Designing a nanobody against a Massilia ADP-ribosyl-(dinitrogen reductase) hydrolase

The target is an ADP-ribosyl-(dinitrogen reductase) hydrolase from Massilia, or possibly one domain of it.

Target sequence: MITAAEIEQCFMNREGGLCVDTRAHHLTDPLTNWFVAKTDQNRVLKIMFVPVKDGVELKSAYEATVEICRIYNKYAKP

Its site combines a helix (A4, I7, E8, F11, M12, N13), the following loop residue R14, and two strands (F49, P51 and V56 to L58) joined by a turn carrying K53, D54 and G55. The binder is a 125-residue nanobody, numbered sequentially rather than by an antibody scheme.

Starting design: DVQLVESGGGLVNPGGSLRLSCAASGRTSDFNIMGWFRQAPGKEREFVVAIFKGGNTLDAVSLEGRFTISRDNAKNTVYLQINSLRPEDTAVYYCASQPRPGAGGIFHKSKAAYWGQGTLVTVSS

Backbone model:
Amino acid sequence: MITAAEIEQCFMNREGGLCVDTRAHHLTDPLTNWFVAKTDQNRVLKIMFVPVKDGVELKSAYEATVEICRIYNKYAKP
Amino acid sequence: DVQLVESGGGLVNPGGSLRLSCAASGRTSDFNIMGWFRQAPGKEREFVVAIFKGGNTLDAVSLEGRFTISRDNAKNTVYLQINSLRPEDTAVYYCASQPRPGAGGIFHKSKAAYWGQGTLVTVSS
């Protein structure tokens, strides 16, 4: 279970850039943004959100797999 | 309670720049997330940009990098640098604060706890 505090920590602790999910079978309107970051207790999460007219909405949060971390580190340079 | 006071609005030519300020006073825990919305004439208030206390930012996608938010935690003040101004940027700019991300929004019009009175930016056409 991922808490609101852990999600906040990931936004505060983000060191890399933001990715935009533009793959054809995942296209959304608005487009989904995502990043990988650690909580204060070193839990590694993938955070997905959408910027909308009214603000920024959380879409999902998952523990990041090794593969997701590899993809993030390759494509989401600061 | 938290008070937010914007300043820096004015009349500017297209292509120009402005720096808006939002000074916050009150409990610091109530402005862990701060940011800007804007409302153009005849339109709904819309999200522009947010900054967390740690310095990370979130932008509306349509801003094309023309808006830069920064934060001075010692002064409890956020700044919005607006470059390459266009007539469509004409709006009242509102500062807002949110204590923490909620289930319904990381930084969201419906979740903001405090709002400033707004500062008008006019870009001549």

The nanobody's CDR2 meets the end of the helix, while its framework and CDR3 lie along the turn and strands. All structures and effects here come from comparing computed models, and none is measured. Each mutant is built on the best design so far, the incumbent. Residues are the binder's unless assigned to the target.

The N56H/R100Y/F107K mutant is predicted to bind far less strongly than the incumbent. It has no reliable pose. N56 originally hydrogen bonds to the backbone of target F11, M12 and R14, F107 pairs with the backbone of target V56, and R100 only grazes target E8. A histidine ring may fit poorly in place of the small amide, but the three effects cannot be separated.

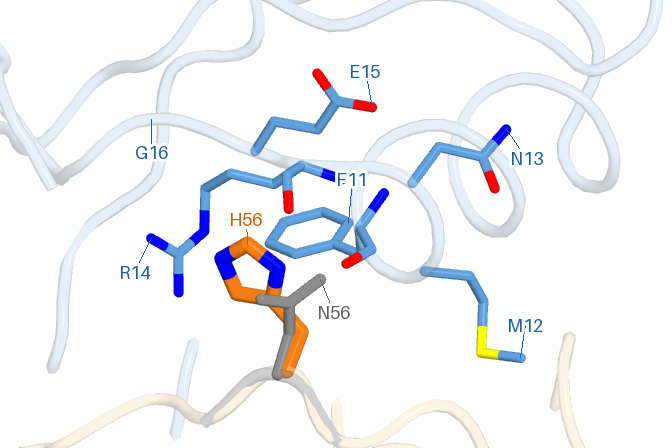
N56H laid onto the earlier pose near target F11, M12 and R14, with the old side chain gray, the new one orange and target residues blue. In every panel, a dashed line is a polar contact in that particular model; the text goes by what most predictions agree on, which may be fewer bonds.

For the binder carrying L58I/G105F, predicted association is on par with the incumbent, which stays. Isoleucine covers the same hydrophobic patch as leucine, target F11, F49 and V56, and the new ring at 105 makes little contact. G104 gains a backbone bond to target L58 while H108 lets go of target E57, changes that may offset each other.

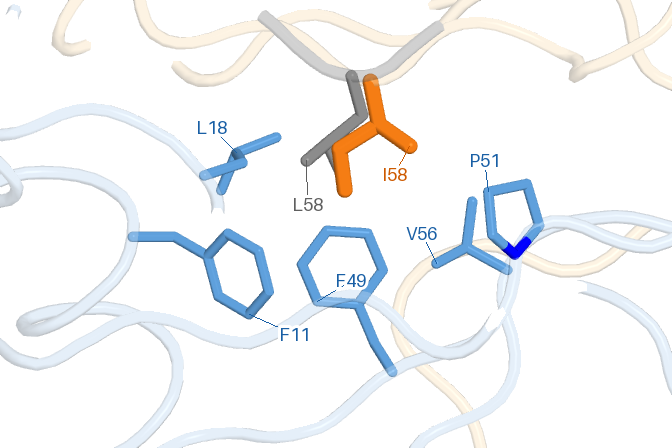
L58I beside target F11, F49 and V56.

The prediction for G105Q/I106F/F107L is weakened binding. I106 nestles against target F11, V56 and L58, whereas phenylalanine leans toward the helix at target I7, E8 and F11. L107 loses the backbone bond to target V56, and Q105 adds little. The larger ring may loosen CDR3's hold on the strand.

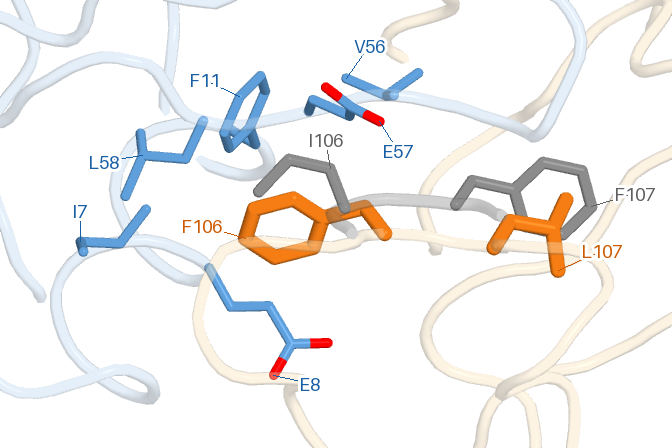
I106F/F107L among target I7, E8, F11 and V56.

With N56G/F107L in place, the binder is expected to bind much worse. The model finds no dependable pose. Glycine removes the amide that bonds to the end of the target helix. Since F107L keeps a pose in the previous mutant, suspicion falls on N56G, though it is not tested alone.

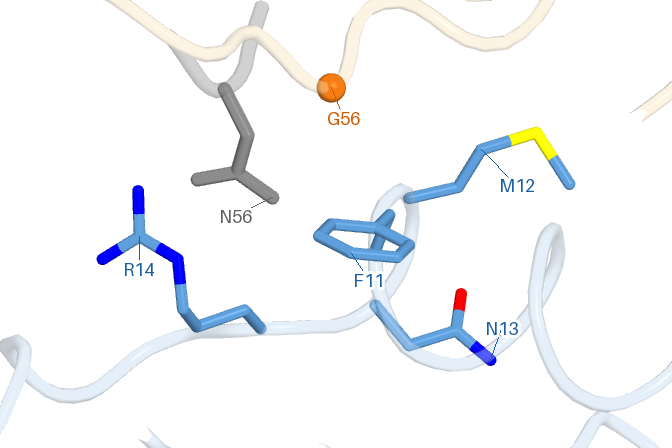
N56G beside target F11, M12 and R14.

In the model, the F52Y/L58M/F107I mutant seems to bind less strongly than the incumbent. Y52 still lies on target F11 and M12, M58 keeps leucine's partners, and I107 adds packing on target V56. However, F47 slips off target V56 and N56 loses its bonds to target M12 and R14, so these substitutions may disturb their neighbors.

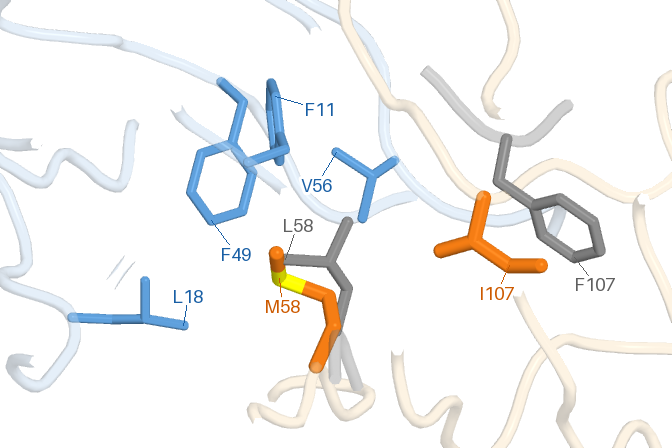
L58M/F107I near target F11, F49 and V56.

Association of the F107N/H108Y mutant is strongly disfavored in the prediction. No convincing pose emerges. In the incumbent, F107 pairs with the target strand, and H108 rests on target D54 and E57, hydrogen bonding to the latter. Losing a hydrophobic residue and enlarging its neighbor could unsettle this stretch of CDR3.

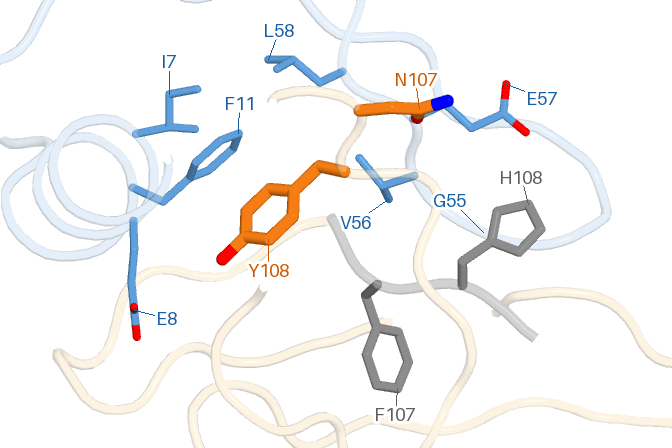
F107N/H108Y laid onto the earlier pose near target G55, V56 and E57.

For F52L/L58F, computed binding is weakened. F58 keeps leucine's hydrophobic partners, but L52 hardly reaches target F11 and M12, which the original ring covers. N56 also loses its bonds to the backbone of both. New CDR3 contacts with the helix apparently do not compensate.

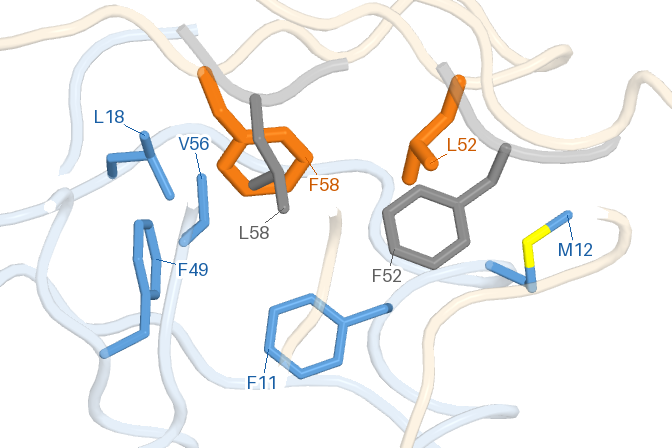
F52L/L58F beside target F11, M12, F49 and V56.

With N32H/H108K, the binder is modelled as binding worse. H32 gains a hydrogen bond to target E8, and K108 replaces histidine's hydrogen bond with salt bridges to target D54 and E57. Yet K109 loses its own bridge to target D54, suggesting that adjacent positive charges compete for one carboxylate.

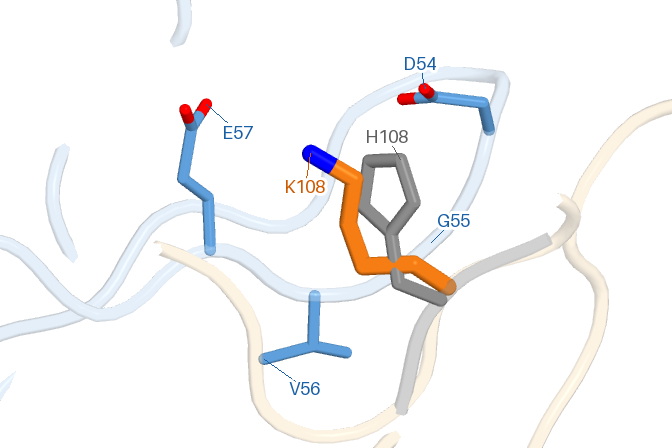
H108K beside target D54, G55 and E57.

The F52Y/L58A/R100Y mutant appears to bind far less strongly in the model. Its placement is too uncertain to give contacts. Alanine removes most of the side chain covering target F11, F49 and V56, a likely cost, though either tyrosine could contribute.

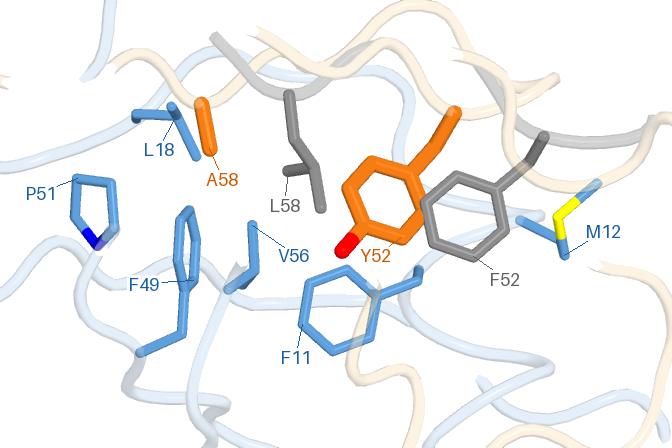
F52Y/L58A near target F11, M12, F49 and V56.

For the binder carrying N56S/P101K, predicted association is heavily disfavored. There is again no trustworthy pose. Serine is probably too short to reproduce asparagine's bonds to the target backbone, and lysine replaces a rigid proline resting on target E8. Either could be responsible.

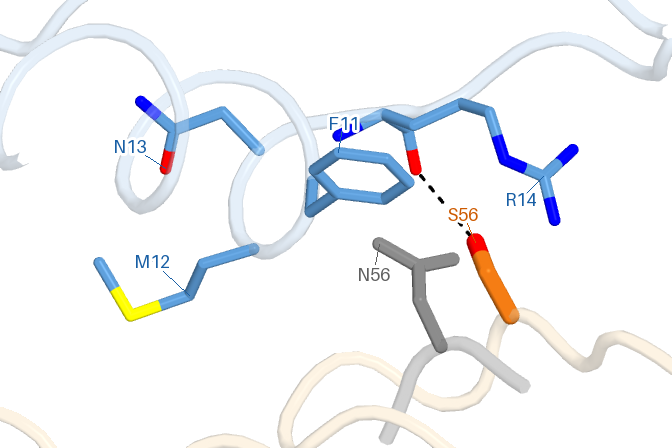
N56S beside target F11, M12 and R14.

The computed verdict on G54N/L58A/D59S is weaker binding. N54 gains a bond to the backbone of target R14, and S59, like aspartate, only brushes target P51. A58 leaves target F11 and scarcely reaches target F49 and V56, while F52 and N56 lose contacts with target M12. The new polar bond seems a poor exchange for hydrophobic cover.

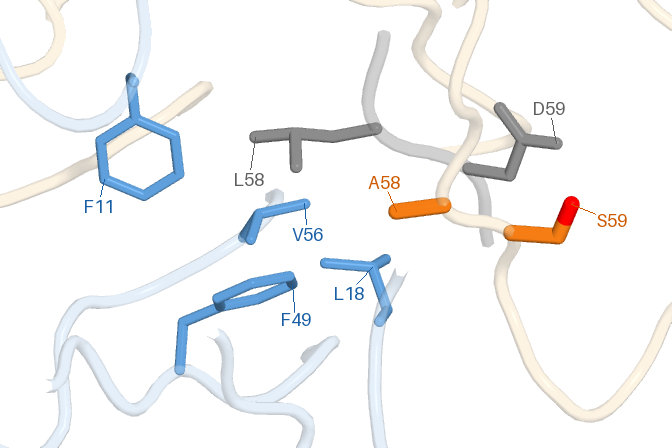
L58A/D59S near target F11, F49 and V56.

With G105L/K109R in place, the binder is predicted to bind better, and this mutant becomes the incumbent. Leucine packs on target E57, which glycine barely reaches. R109 keeps lysine's backbone bond and salt bridge to target D54, despite nearing the like charge of target K53. G104 gains a backbone bond to target L58, so longer pairing along the strand may help, although that bond also appears in L58I/G105F without a net gain.

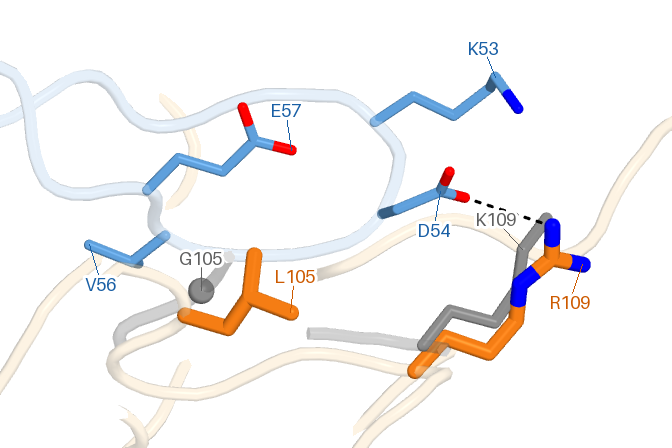
G105L/K109R beside target K53, D54 and E57.

The G104N/H108R mutant is predicted to bind far less strongly than the new incumbent. N104 loses the backbone bond to target L58. R108 gives up histidine's contacts with target E57 for a salt bridge to target D54, and R109 loses its bridge there. As with K108, competition for that aspartate is a plausible cost.

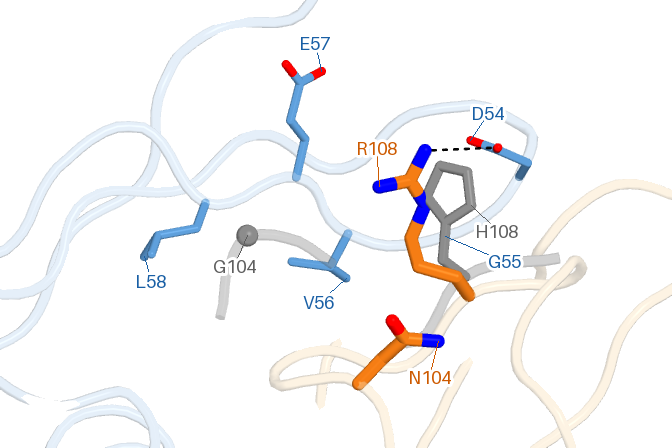
G104N/H108R along target D54, E57 and L58.

For F31T/K53R/G104R, modelled association is favored, and all three substitutions are carried forward. Neither T31 nor R53 contacts the target steadily, and R104 keeps glycine's backbone bond to target L58. Elsewhere, N32 and P101 pack on target M12 and A103 on target A4, while N56 loses two bonds. The added helix packing may matter, but the substituted residues' own contacts do not explain the gain.

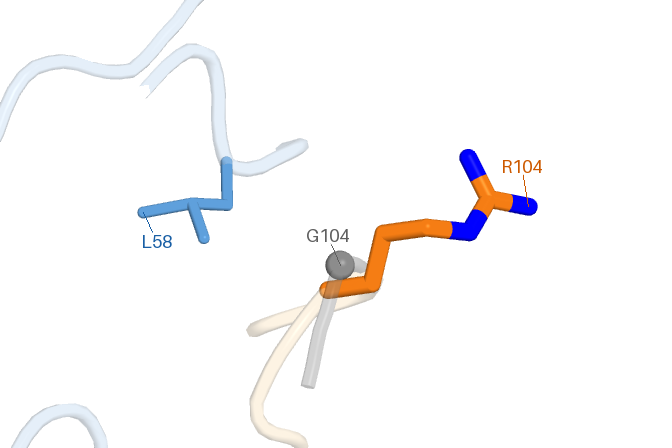
G104R beside target L58.

Predicted binding is weakened by F52Q/L58I/G102R. Q52 trades the ring's packing on target F11 and M12 for hydrogen bonds to target F11 and R14. I58 here loses target F11, and R102, like glycine, only skims target E8. The exposed phenylalanine on the target probably prefers nonpolar cover.

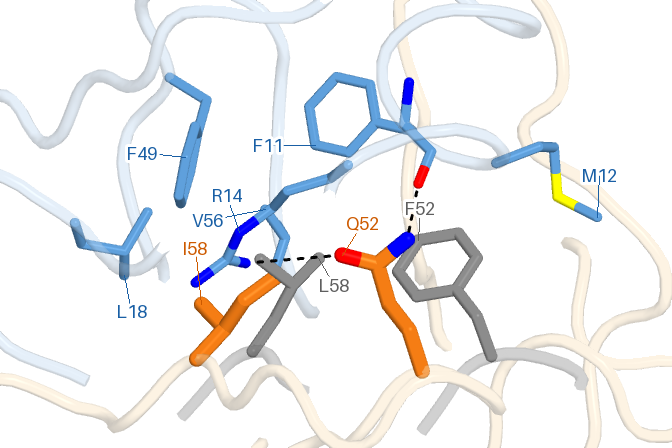
F52Q/L58I near target F11, M12, R14 and F49.

With N32D/L105I, the binder is expected to bind about the same, so the incumbent stays. D32 packs on target M12 as asparagine does. I105 loses leucine's contact with target E57, but I106 picks up target E57 and L58 and A103 reaches target I7, perhaps evening the balance.

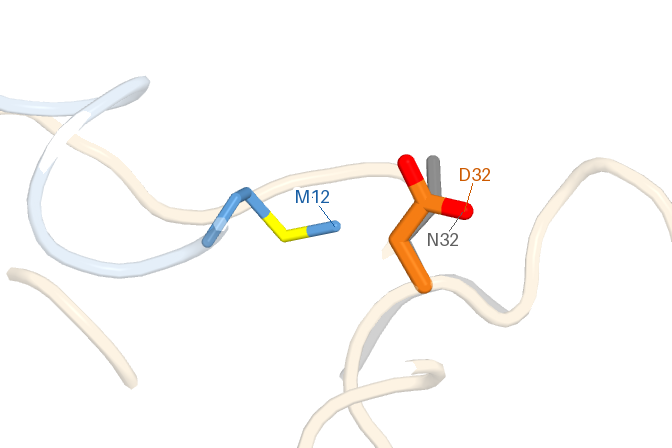
N32D beside target M12.

The N56D/A103S/R104L mutant seems, by prediction, to bind less strongly. D56 forms a salt bridge with target R14 but loses the bond to the backbone of target F11, plausibly because a carboxylate cannot donate to a carbonyl. S103 extends from target A4 to I7 and E8, and L104 adds packing on target L58 to its backbone bond. Meanwhile the binder's F52 leaves target M12 and its L58 leaves target F11, which may outweigh those additions.

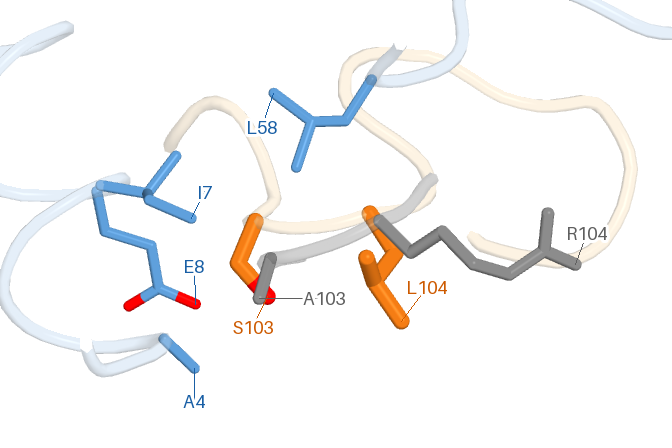
A103S/R104L near target A4, I7, E8 and L58.

For the binder carrying P101V/I106V, computed association is favored, making it the incumbent. V101 loses proline's contact with target M12 but keeps target E8 and forms a backbone hydrogen bond to it, perhaps through the NH that proline lacks. V106 retains isoleucine's contacts with target F11 and V56 and adds target L58. N56 also recovers its bonds to target M12 and R14. Neither substitution can be credited alone.

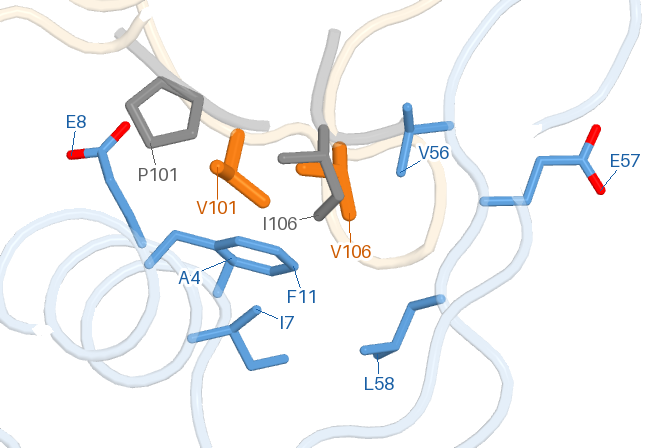
P101V/I106V among target E8, F11, V56 and L58.

This mutant is the best overall. It carries F31T/K53R/P101V/G104R/G105L/I106V/K109R and is predicted to bind far better than the start, with a confidently modelled interface.

Final design: DVQLVESGGGLVNPGGSLRLSCAASGRTSDTNIMGWFRQAPGKEREFVVAIFRGGNTLDAVSLEGRFTISRDNAKNTVYLQINSLRPEDTAVYYCASQPRVGARLVFHRSKAAYWGQGTLVTVSS

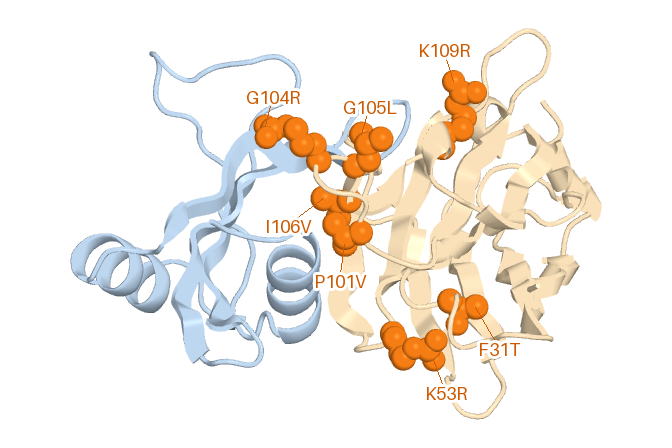
The final complex, with the target pale blue, the binder pale orange and side chains that differ from the start as orange spheres.

The predictions favor nonpolar cover for target F11, M12, F49 and V56, supplied by phenylalanine at 52, leucine at 58 and a compact branched residue at 106. They favor asparagine at 56 to bond with the backbone at the helix's end, and CDR3 backbone pairing from 104, 106, 107 and 109 along target L58, V56 and D54. Leucine at 105 and histidine at 108 suit target E57, arginine at 109 suits target D54, and R100 and V101 engage target E8 through a salt bridge and a backbone bond. Framework E44, F47 and V61 hold the turn and target P51 in the final model.

Because substitutions come in groups, the cautions are inferences. The models disfavor designs that replace N56 or F107, lose the phenylalanine at 52, shrink 58 to alanine, enlarge 106 to an aromatic ring, or put a positive charge at 108 that competes with 109.